Q: The target is a YlxR domain-containing protein from Actinomycetes, with this sequence: MARGRAVPRRTCVGCRICTTKSDLLRLVVVEGSVVPDPRGRLPGRGASLHPDLACLELAERRRAFPRAFRRAGPLEVRTLRQWLESQQDGS

The starting binder is a nanobody: QVQLQESGGGLVQPGGSLRLSCAASGFTSDTPFDYWVRQAPEKGLEWVSVIWTDGGSTYYADSVKGRFTVSRDNAKNTLYLQMNSLKPEDAAQYYCAKLLVTSSNRLKAVRGQGTQVTVSS

Backbone model:
């Protein structure tokens, strides 16, 4: 019997660390591009990423996005990269 | 039904400016971003700019950074693209796009008819 609410956990596709869902940015694919879904409300298959450039780089090196989204071809990440840069600069 | 109407394209000399507008109607979804894409003859579709609705963050293709500015007027439900210092390589059909969550809970990108930008000396 659950004694309290379980906190949802997800694995960052970049660094592979499992952590609290709220610490991660949800990503979806739109027209071949991996884009952020900061509110986590868009339908469809999502992936989770620490919202930093280091984890984005790891995900790219490991070719994690095609696997996570079950897509055969490469996916564009330039919009996601700039979005992450804007969050880092505005901290 | 949902509609997007682009306007503001035309013929301009190199170094000139244009302001594109995209009037939206019929959209009821709250989705995280709107965007501009362009297509030149015999070239693929290129993402030009994105504006996120919940944080004001933007994206620009490297080829347009510093020259183009995307903005949105939420009261008028209108997306804008200010294009300065236009170059011949910017000539293309420009489309705005918005996301729609369908009744089947699927994500769909909706584009307007496009507006032509021509840059010639």
């Amino acid at each position: 019997m659950a004694r309290g609410r379980a906190v949802p956990r997800r694995t960052c596709v970049g660094c592979r660390i499992c952590t609290t869902k709220s610490d991660l940015l949800r990503l979806v694919v739109v027209e071949g591009s991996v884009v952020p879904d900061p509110r986590g409300r868009l339908p469809g298959r999502g992936a989770s990423l620490h919202p930093d450039l280091a984890c984005l780089e790891l995900a790219e090196r490991r070719r994690a996005f095609p696997r996570a989204f079950r897509r055969a071809g490469p996916l564009e990440v330039r919009t996601l990269r700039q979005w992450l840069e804007s969050q880092q600069d505005g901290s | 039904q949902v509609q997007l109407q682009e306007s503001g394209g035309g013929l301009v000399q190199p170094g000139g400016s244009l302001r594109l507008s995209c009037a939206a109607s019929g959209f009821t979804s709250d989705t995280p971003f709107d965007y501009w894409v362009r297509q030149a003859p015999e070239k693929g579709l290129e993402w030009v700019s994105v504006i996120w609705t919940d944080g004001g963050s933007t994206y620009y293709a490297d080829s347009v950074k510093g020259r183009f500015t995307v903005s949105r007027d939420n009261a008028k439900n209108t997306l804008y693209l200010q294009m300065n210092s236009l170059k011949p390589e910017d000539a293309a059909q420009y489309y705005c796009a918005k996301l729609l969550v369908t009744s089947s809970n699927r994500l769909k990108a909706v584009r307007g008819q496009g507006t032509q930008v021509t840059v010639s000396s």

Where do they meet?

A: Every structure and binding effect described here is computed, not measured. Numbering runs sequentially along each chain, with no antibody scheme. The site spans the target's strand residues V30, S33, V35 and P36, loop residues including E31, R39, L42 and P43, and helical residues R78, T79, Q82 and W83.

The binder's CDR1 loop meets target E31, V35, R39 and L42. CDR2 lies against P36 and the helix, and CDR3 covers V30, E31, L42 and P43. The binder's framework also takes part through W47 and Y60.

Q: Trial 1 makes S57A in CDR2 and R106T in CDR3. What happens?

A: Predicted affinity increases, and this design becomes the current lead. Binder S57 hydrogen-bonds to target S86 and Q87, whereas alanine, lacking the hydroxyl, only grazes W83 and S86. Position 106 brushes target P43 before and after. These contacts do not explain the gain, and neither substitution can be credited alone.

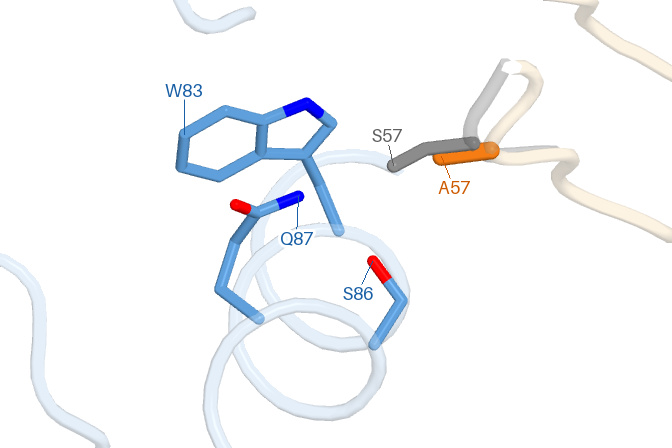
S57A is shown with the old side chain in gray, the new one in orange, and target W83, S86 and Q87 in blue. In every panel, a dashed line is a polar contact in that particular model; the description keeps to bonds found in a majority of the models.

Q: What about P32Y and Y35W, both in CDR1, in trial 2?

A: The pair is computed to be unfavorable, so the current lead stays. Binder P32 rests on target L42. Tyrosine keeps that contact, extends over D37, P38 and R39, and hydrogen-bonds to D37 and the backbone of R39 and G40. Tryptophan at 35 still meets target V30 but loses the hydrogen bond to E31, and binder W47 loses its bond to target S33. Those losses may outweigh the added contacts.

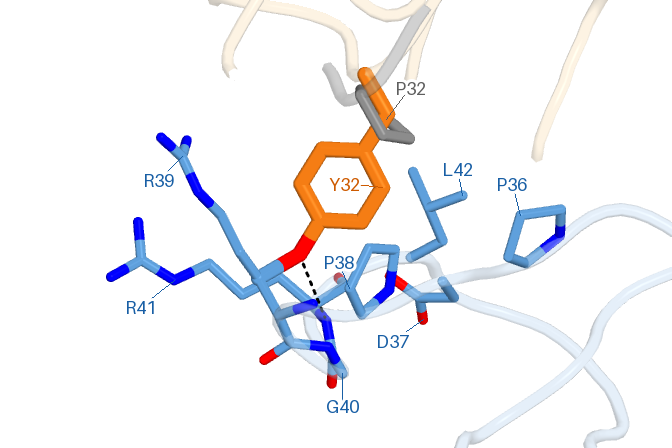
P32Y is shown beside the target stretch from P36 to L42.

Q: Trial 3 combines T31N in CDR1 with W52E in CDR2. How does it fare?

A: Predicted affinity decreases sharply. In the current lead, T31 only skims target L42, while W52 lies against target P36 and W83. The variant cannot be placed reliably, so its contacts are unknown, but a charged glutamate probably suits those nonpolar rings poorly.

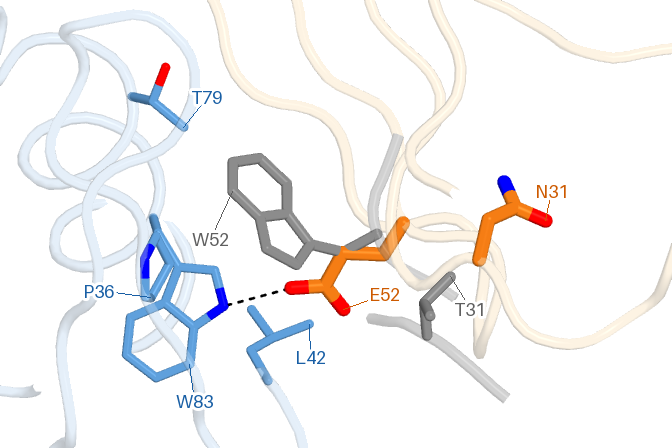
W52E and T31N appear with target P36, L42, T79 and W83.

Q: And W52S with the CDR3 substitution T106Y, in trial 4?

A: This is computed to be strongly unfavorable, with no dependable binding geometry. Binder T106 has little contact with target P43 to lose. Serine is far too small to span target P36 and W83 as tryptophan does, which makes it the likelier cause.

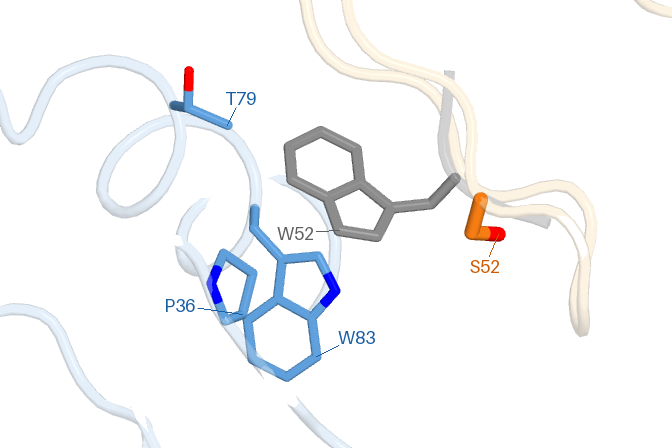
W52S is drawn with target P36, T79 and W83.

Q: Trial 5 pairs P32V with W52F. What is the result?

A: There is a large decrease in predicted affinity, and the arrangement of the complex becomes uncertain. Phenylalanine is aromatic but smaller than tryptophan, so it may cover target P36 and W83 less well. The binder's proline against target L42 also changes, so the effects cannot be separated here.

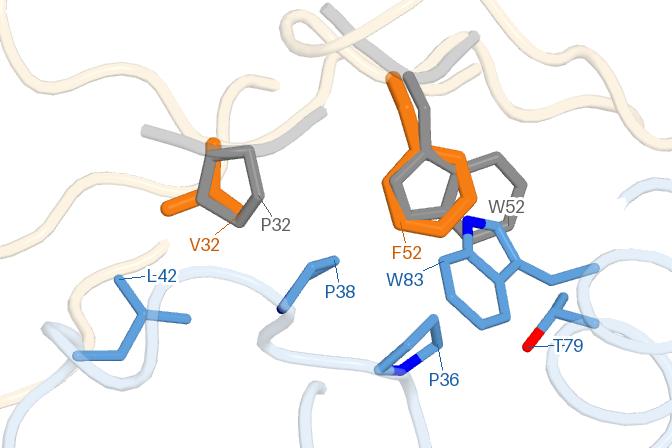
W52F and P32V are overlaid on the earlier design's pose, near target P36, P38, L42 and W83.

Q: What does L107D, in CDR3, do in trial 6?

A: It is computed to be highly unfavorable. Binder L107 sits against target L42 and P43, and the aspartate variant has no trustworthy pose. Burying a carboxylate there would probably strip away its water without offering a polar partner.

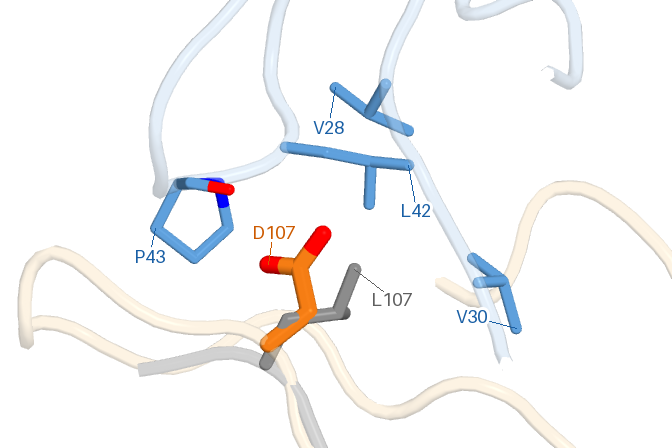
L107D is laid onto the earlier design's pose, with target V28, V30, L42 and P43.

Q: Trial 7 puts P32V together with N105G in CDR3. How does that compare?

A: Predicted affinity decreases steeply, and no clear binding mode emerges. In the current lead, P32 leans on target L42, while N105 hardly reaches P43. Removing a proline and adding a glycine could loosen both binder loops.

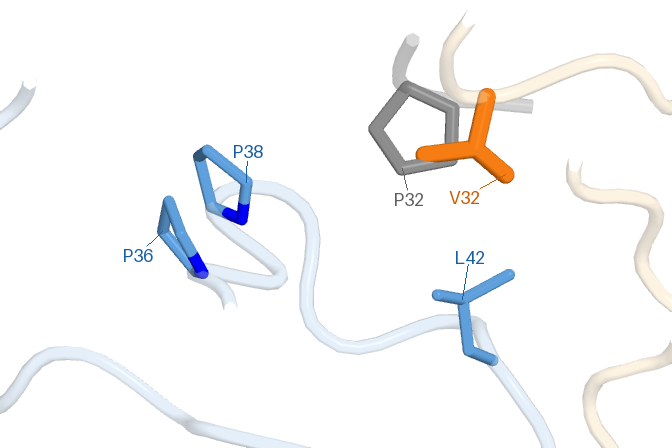
P32V is superimposed on the earlier design's pose, beside target P36, P38 and L42.

Q: What comes of P32G and F33H, neighbors in CDR1, in trial 8?

A: Together they are computed to be very unfavorable, leaving the binder's placement unresolved. Its P32 and F33 make nonpolar contacts with target L42 and V35, respectively. Glycine adds flexibility and histidine is more polar than phenylalanine, so either could disturb that fit.

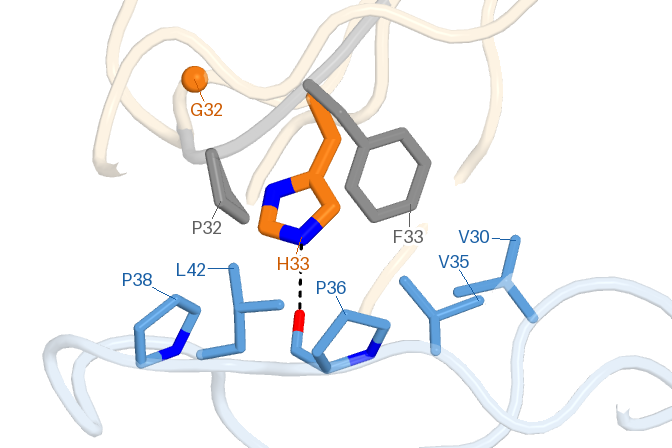
F33H and P32G appear with target V30, V35, P36, P38 and L42.

Q: Trial 9 makes D54W in CDR2, along with T106M. What follows?

A: Predicted affinity decreases. Binder D54 forms a salt bridge with target R39, and tryptophan lies against that arginine without pairing with its charge. Methionine at 106 only brushes target P43, as threonine does. The lost salt bridge is the more plausible cause, though it is not isolated.

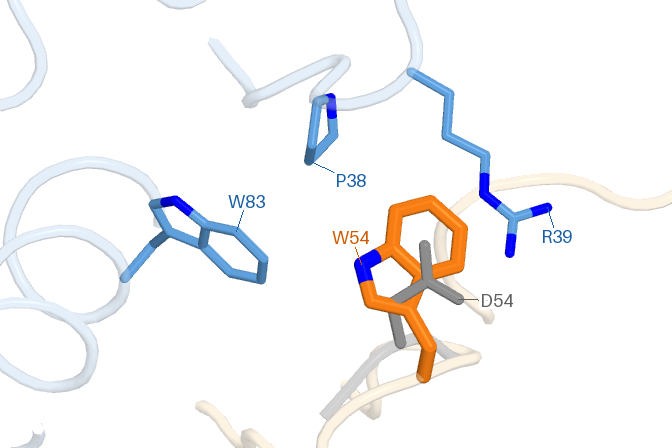
D54W is shown with target P38, R39 and W83.

Q: How about Y35K in trial 10?

A: The substitution is computed to be strongly unfavorable. Binder Y35 lies against target V30 and E31 and hydrogen-bonds to E31. Lysine might seem a natural partner for that glutamate, but the variant has no reliable pose. A flexible, charged chain apparently cannot replace the ring and its hydroxyl.

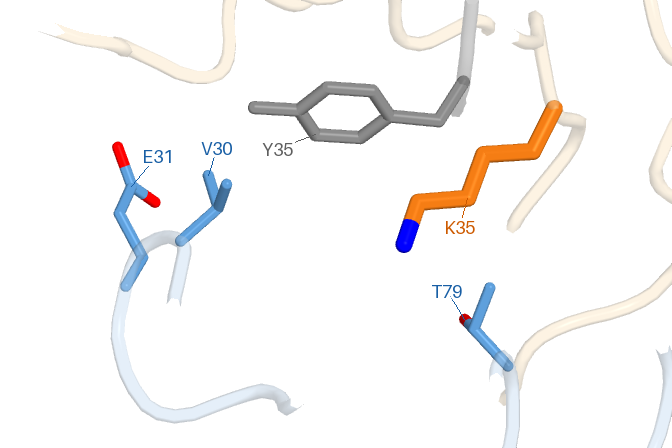
Y35K is drawn beside target V30, E31 and T79.

Q: Trial 11 combines F33L and Y35V. What is predicted?

A: Predicted affinity decreases greatly, and the new contacts cannot be assigned. Both binder rings give way to smaller aliphatic groups, which may fall short of target V35 and V30. Valine also has no hydroxyl to offer target E31.

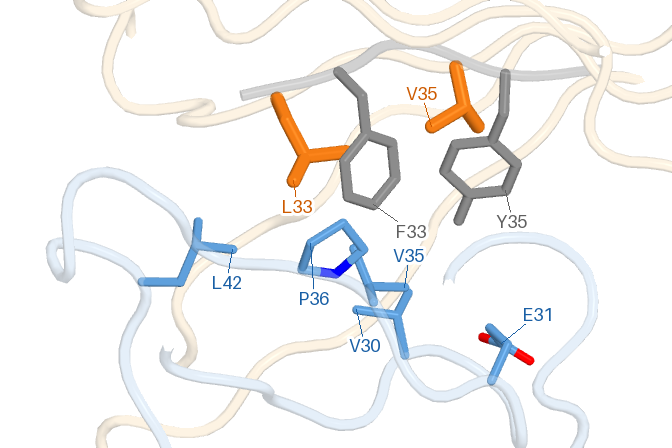
F33L and Y35V are shown with target V30, E31, V35, P36 and L42.

Q: What does P32V do by itself, in trial 12?

A: It is computed to be very unfavorable. Valine still meets target L42, and binder F33 and N105 even gain packing against target V30 and P43, so the contacts do not account for the drop. Proline's constrained backbone may help shape CDR1. This substitution could be enough to explain trials 5 and 7, leaving the effects of W52F and N105G open.

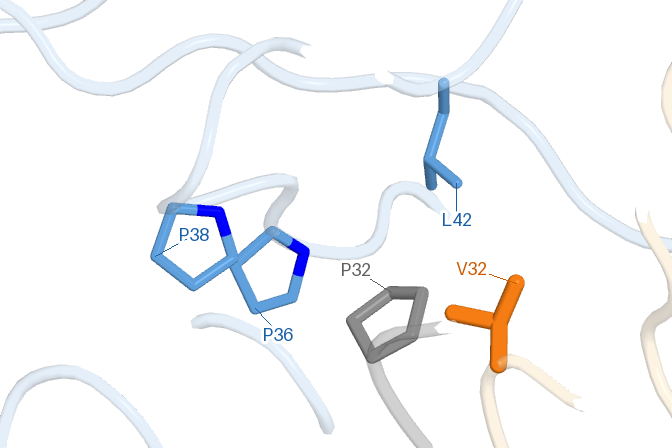
P32V appears next to target P36, P38 and L42.

Q: And W52L alone, in trial 13?

A: Predicted affinity decreases sharply, with no convincing placement of the binder. Leucine is hydrophobic too, so the surface at target P36 and W83 seems to need something more, perhaps the breadth of tryptophan's flat ring system.

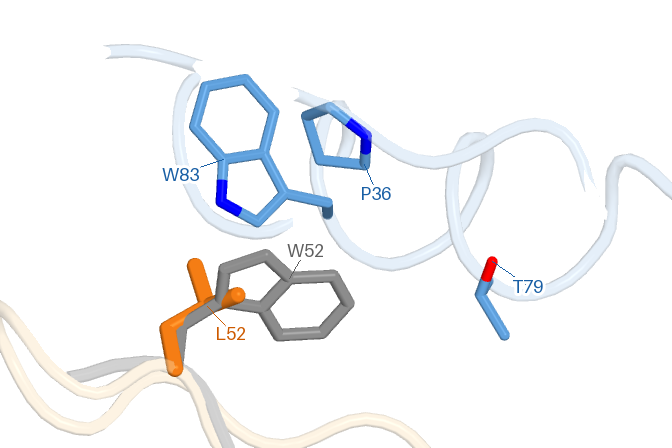
W52L is overlaid on the earlier design's pose, with target P36, T79 and W83.

Q: Trial 14 makes D54Q plus L99Q in CDR3. How does it turn out?

A: The combination is computed to be highly unfavorable, and its pose is uncertain. Glutamine at 54 lacks the charge that pairs with target R39, while at 99 it puts a polar amide where leucine meets target V30. Either could be responsible.

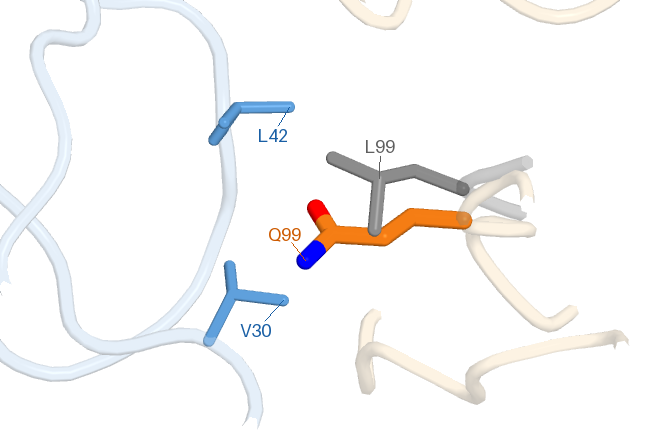
L99Q is laid onto the earlier design's pose, near target V30 and L42.

Q: What happens with L107V in trial 15?

A: Predicted affinity increases, and the substitution joins S57A and R106T in the current lead. Valine keeps leucine's contacts with target L42 and P43. Elsewhere, binder P32 gains packing against target D37, F33 against V30, and W52 against V35. A shorter side chain that stays nonpolar, unlike aspartate, may let the binder settle closer.

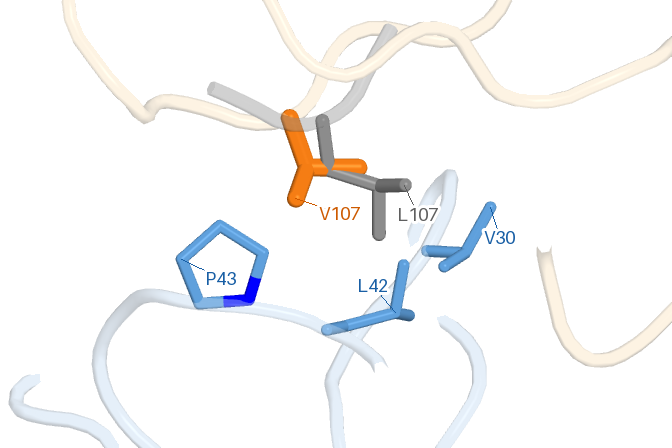
L107V is shown with target V30, L42 and P43.

Q: Trial 16 adds P32Y and N105D to that design. What is the effect?

A: They are computed to be strongly unfavorable, and no dependable complex results. In the current lead, P32 rests against target D37 and L42, and N105 against P43. Losing the proline may reshape CDR1, and aspartate brings a charge beside a nonpolar ring.

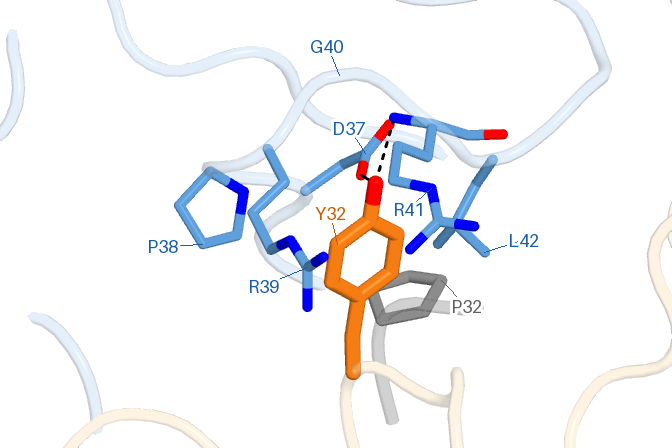
P32Y appears alongside the target loop from D37 to L42.

Q: What about T58N, in CDR2, in trial 17?

A: There is a decrease in predicted affinity. Both threonine and asparagine only graze target Q82, but binder W52 loses its packing against target V35 and its hydrogen bond to the P36 backbone. Binder P32 also loses target D37. Threonine may act indirectly, with its branched side chain supporting the shape of CDR2.

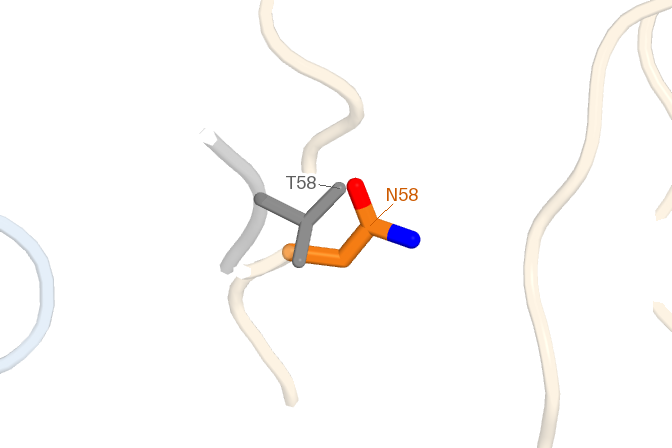
T58N is shown with no target residue close enough to draw.

Q: Trial 18 pairs P32W with N105E. How does it do?

A: Predicted affinity decreases steeply, and the variant's contacts cannot be trusted. Bulky tryptophan replaces the compact proline by target D37 and L42, and glutamate brings a charge toward P43. Loss of the proline is again a plausible cause, though glutamate may contribute.

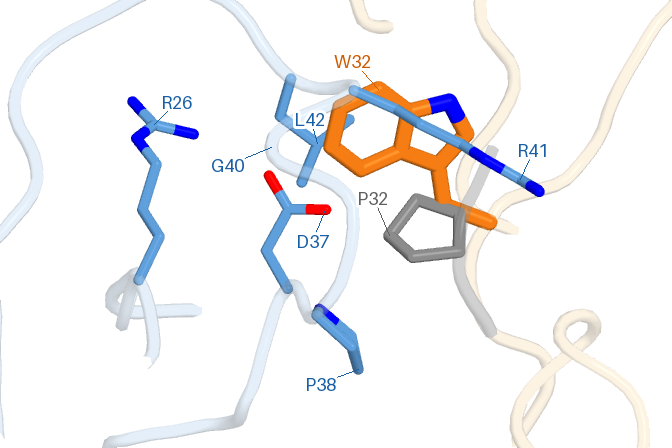
P32W is superimposed on the earlier design's pose, with target R26, D37, P38, G40, R41 and L42.

Q: Which design is best overall?

A: It is the design from trial 15, carrying S57A, R106T and L107V: QVQLQESGGGLVQPGGSLRLSCAASGFTSDTPFDYWVRQAPEKGLEWVSVIWTDGGATYYADSVKGRFTVSRDNAKNTLYLQMNSLKPEDAAQYYCAKLLVTSSNTVKAVRGQGTQVTVSS

It is computed to be far more favorable than the start, and its interface is predicted with confidence.

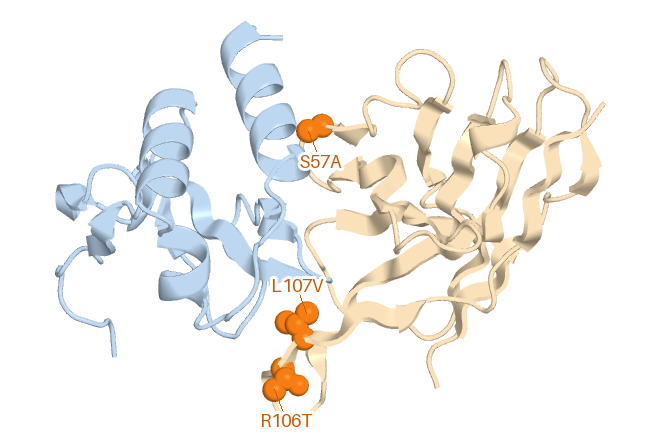
The final complex shows the target in pale blue and the binder in pale orange, with side chains that differ from the start as orange spheres.

Q: What does this target want from a binder?

A: The predictions favor aromatic side chains over the target's strands: binder F33 on V30 and V35, Y35 on V30 with a hydrogen bond to E31, and W52 across V35, P36, P38 and W83. Binder W47 on the strands and Y59 on the helix also take part, though no trial varies them. Nonpolar residues suit the surface around target V30, L42 and P43, with leucine at binder position 99 and valine preferred to leucine at 107.

Around this core, binder D30, D54 and R111 form modelled salt bridges with target R41, R39 and E31, respectively. Of these, only D54 is varied, and never alone. Proline at binder position 32 and threonine at 58 are favored, possibly for loop shape, while A57 and T106 are supported only as a pair.

The predictions argue against replacing the binder's P32, shrinking W52, or putting lysine at 35 or aspartate at 107. They also show that added contacts alone do not guarantee higher predicted affinity.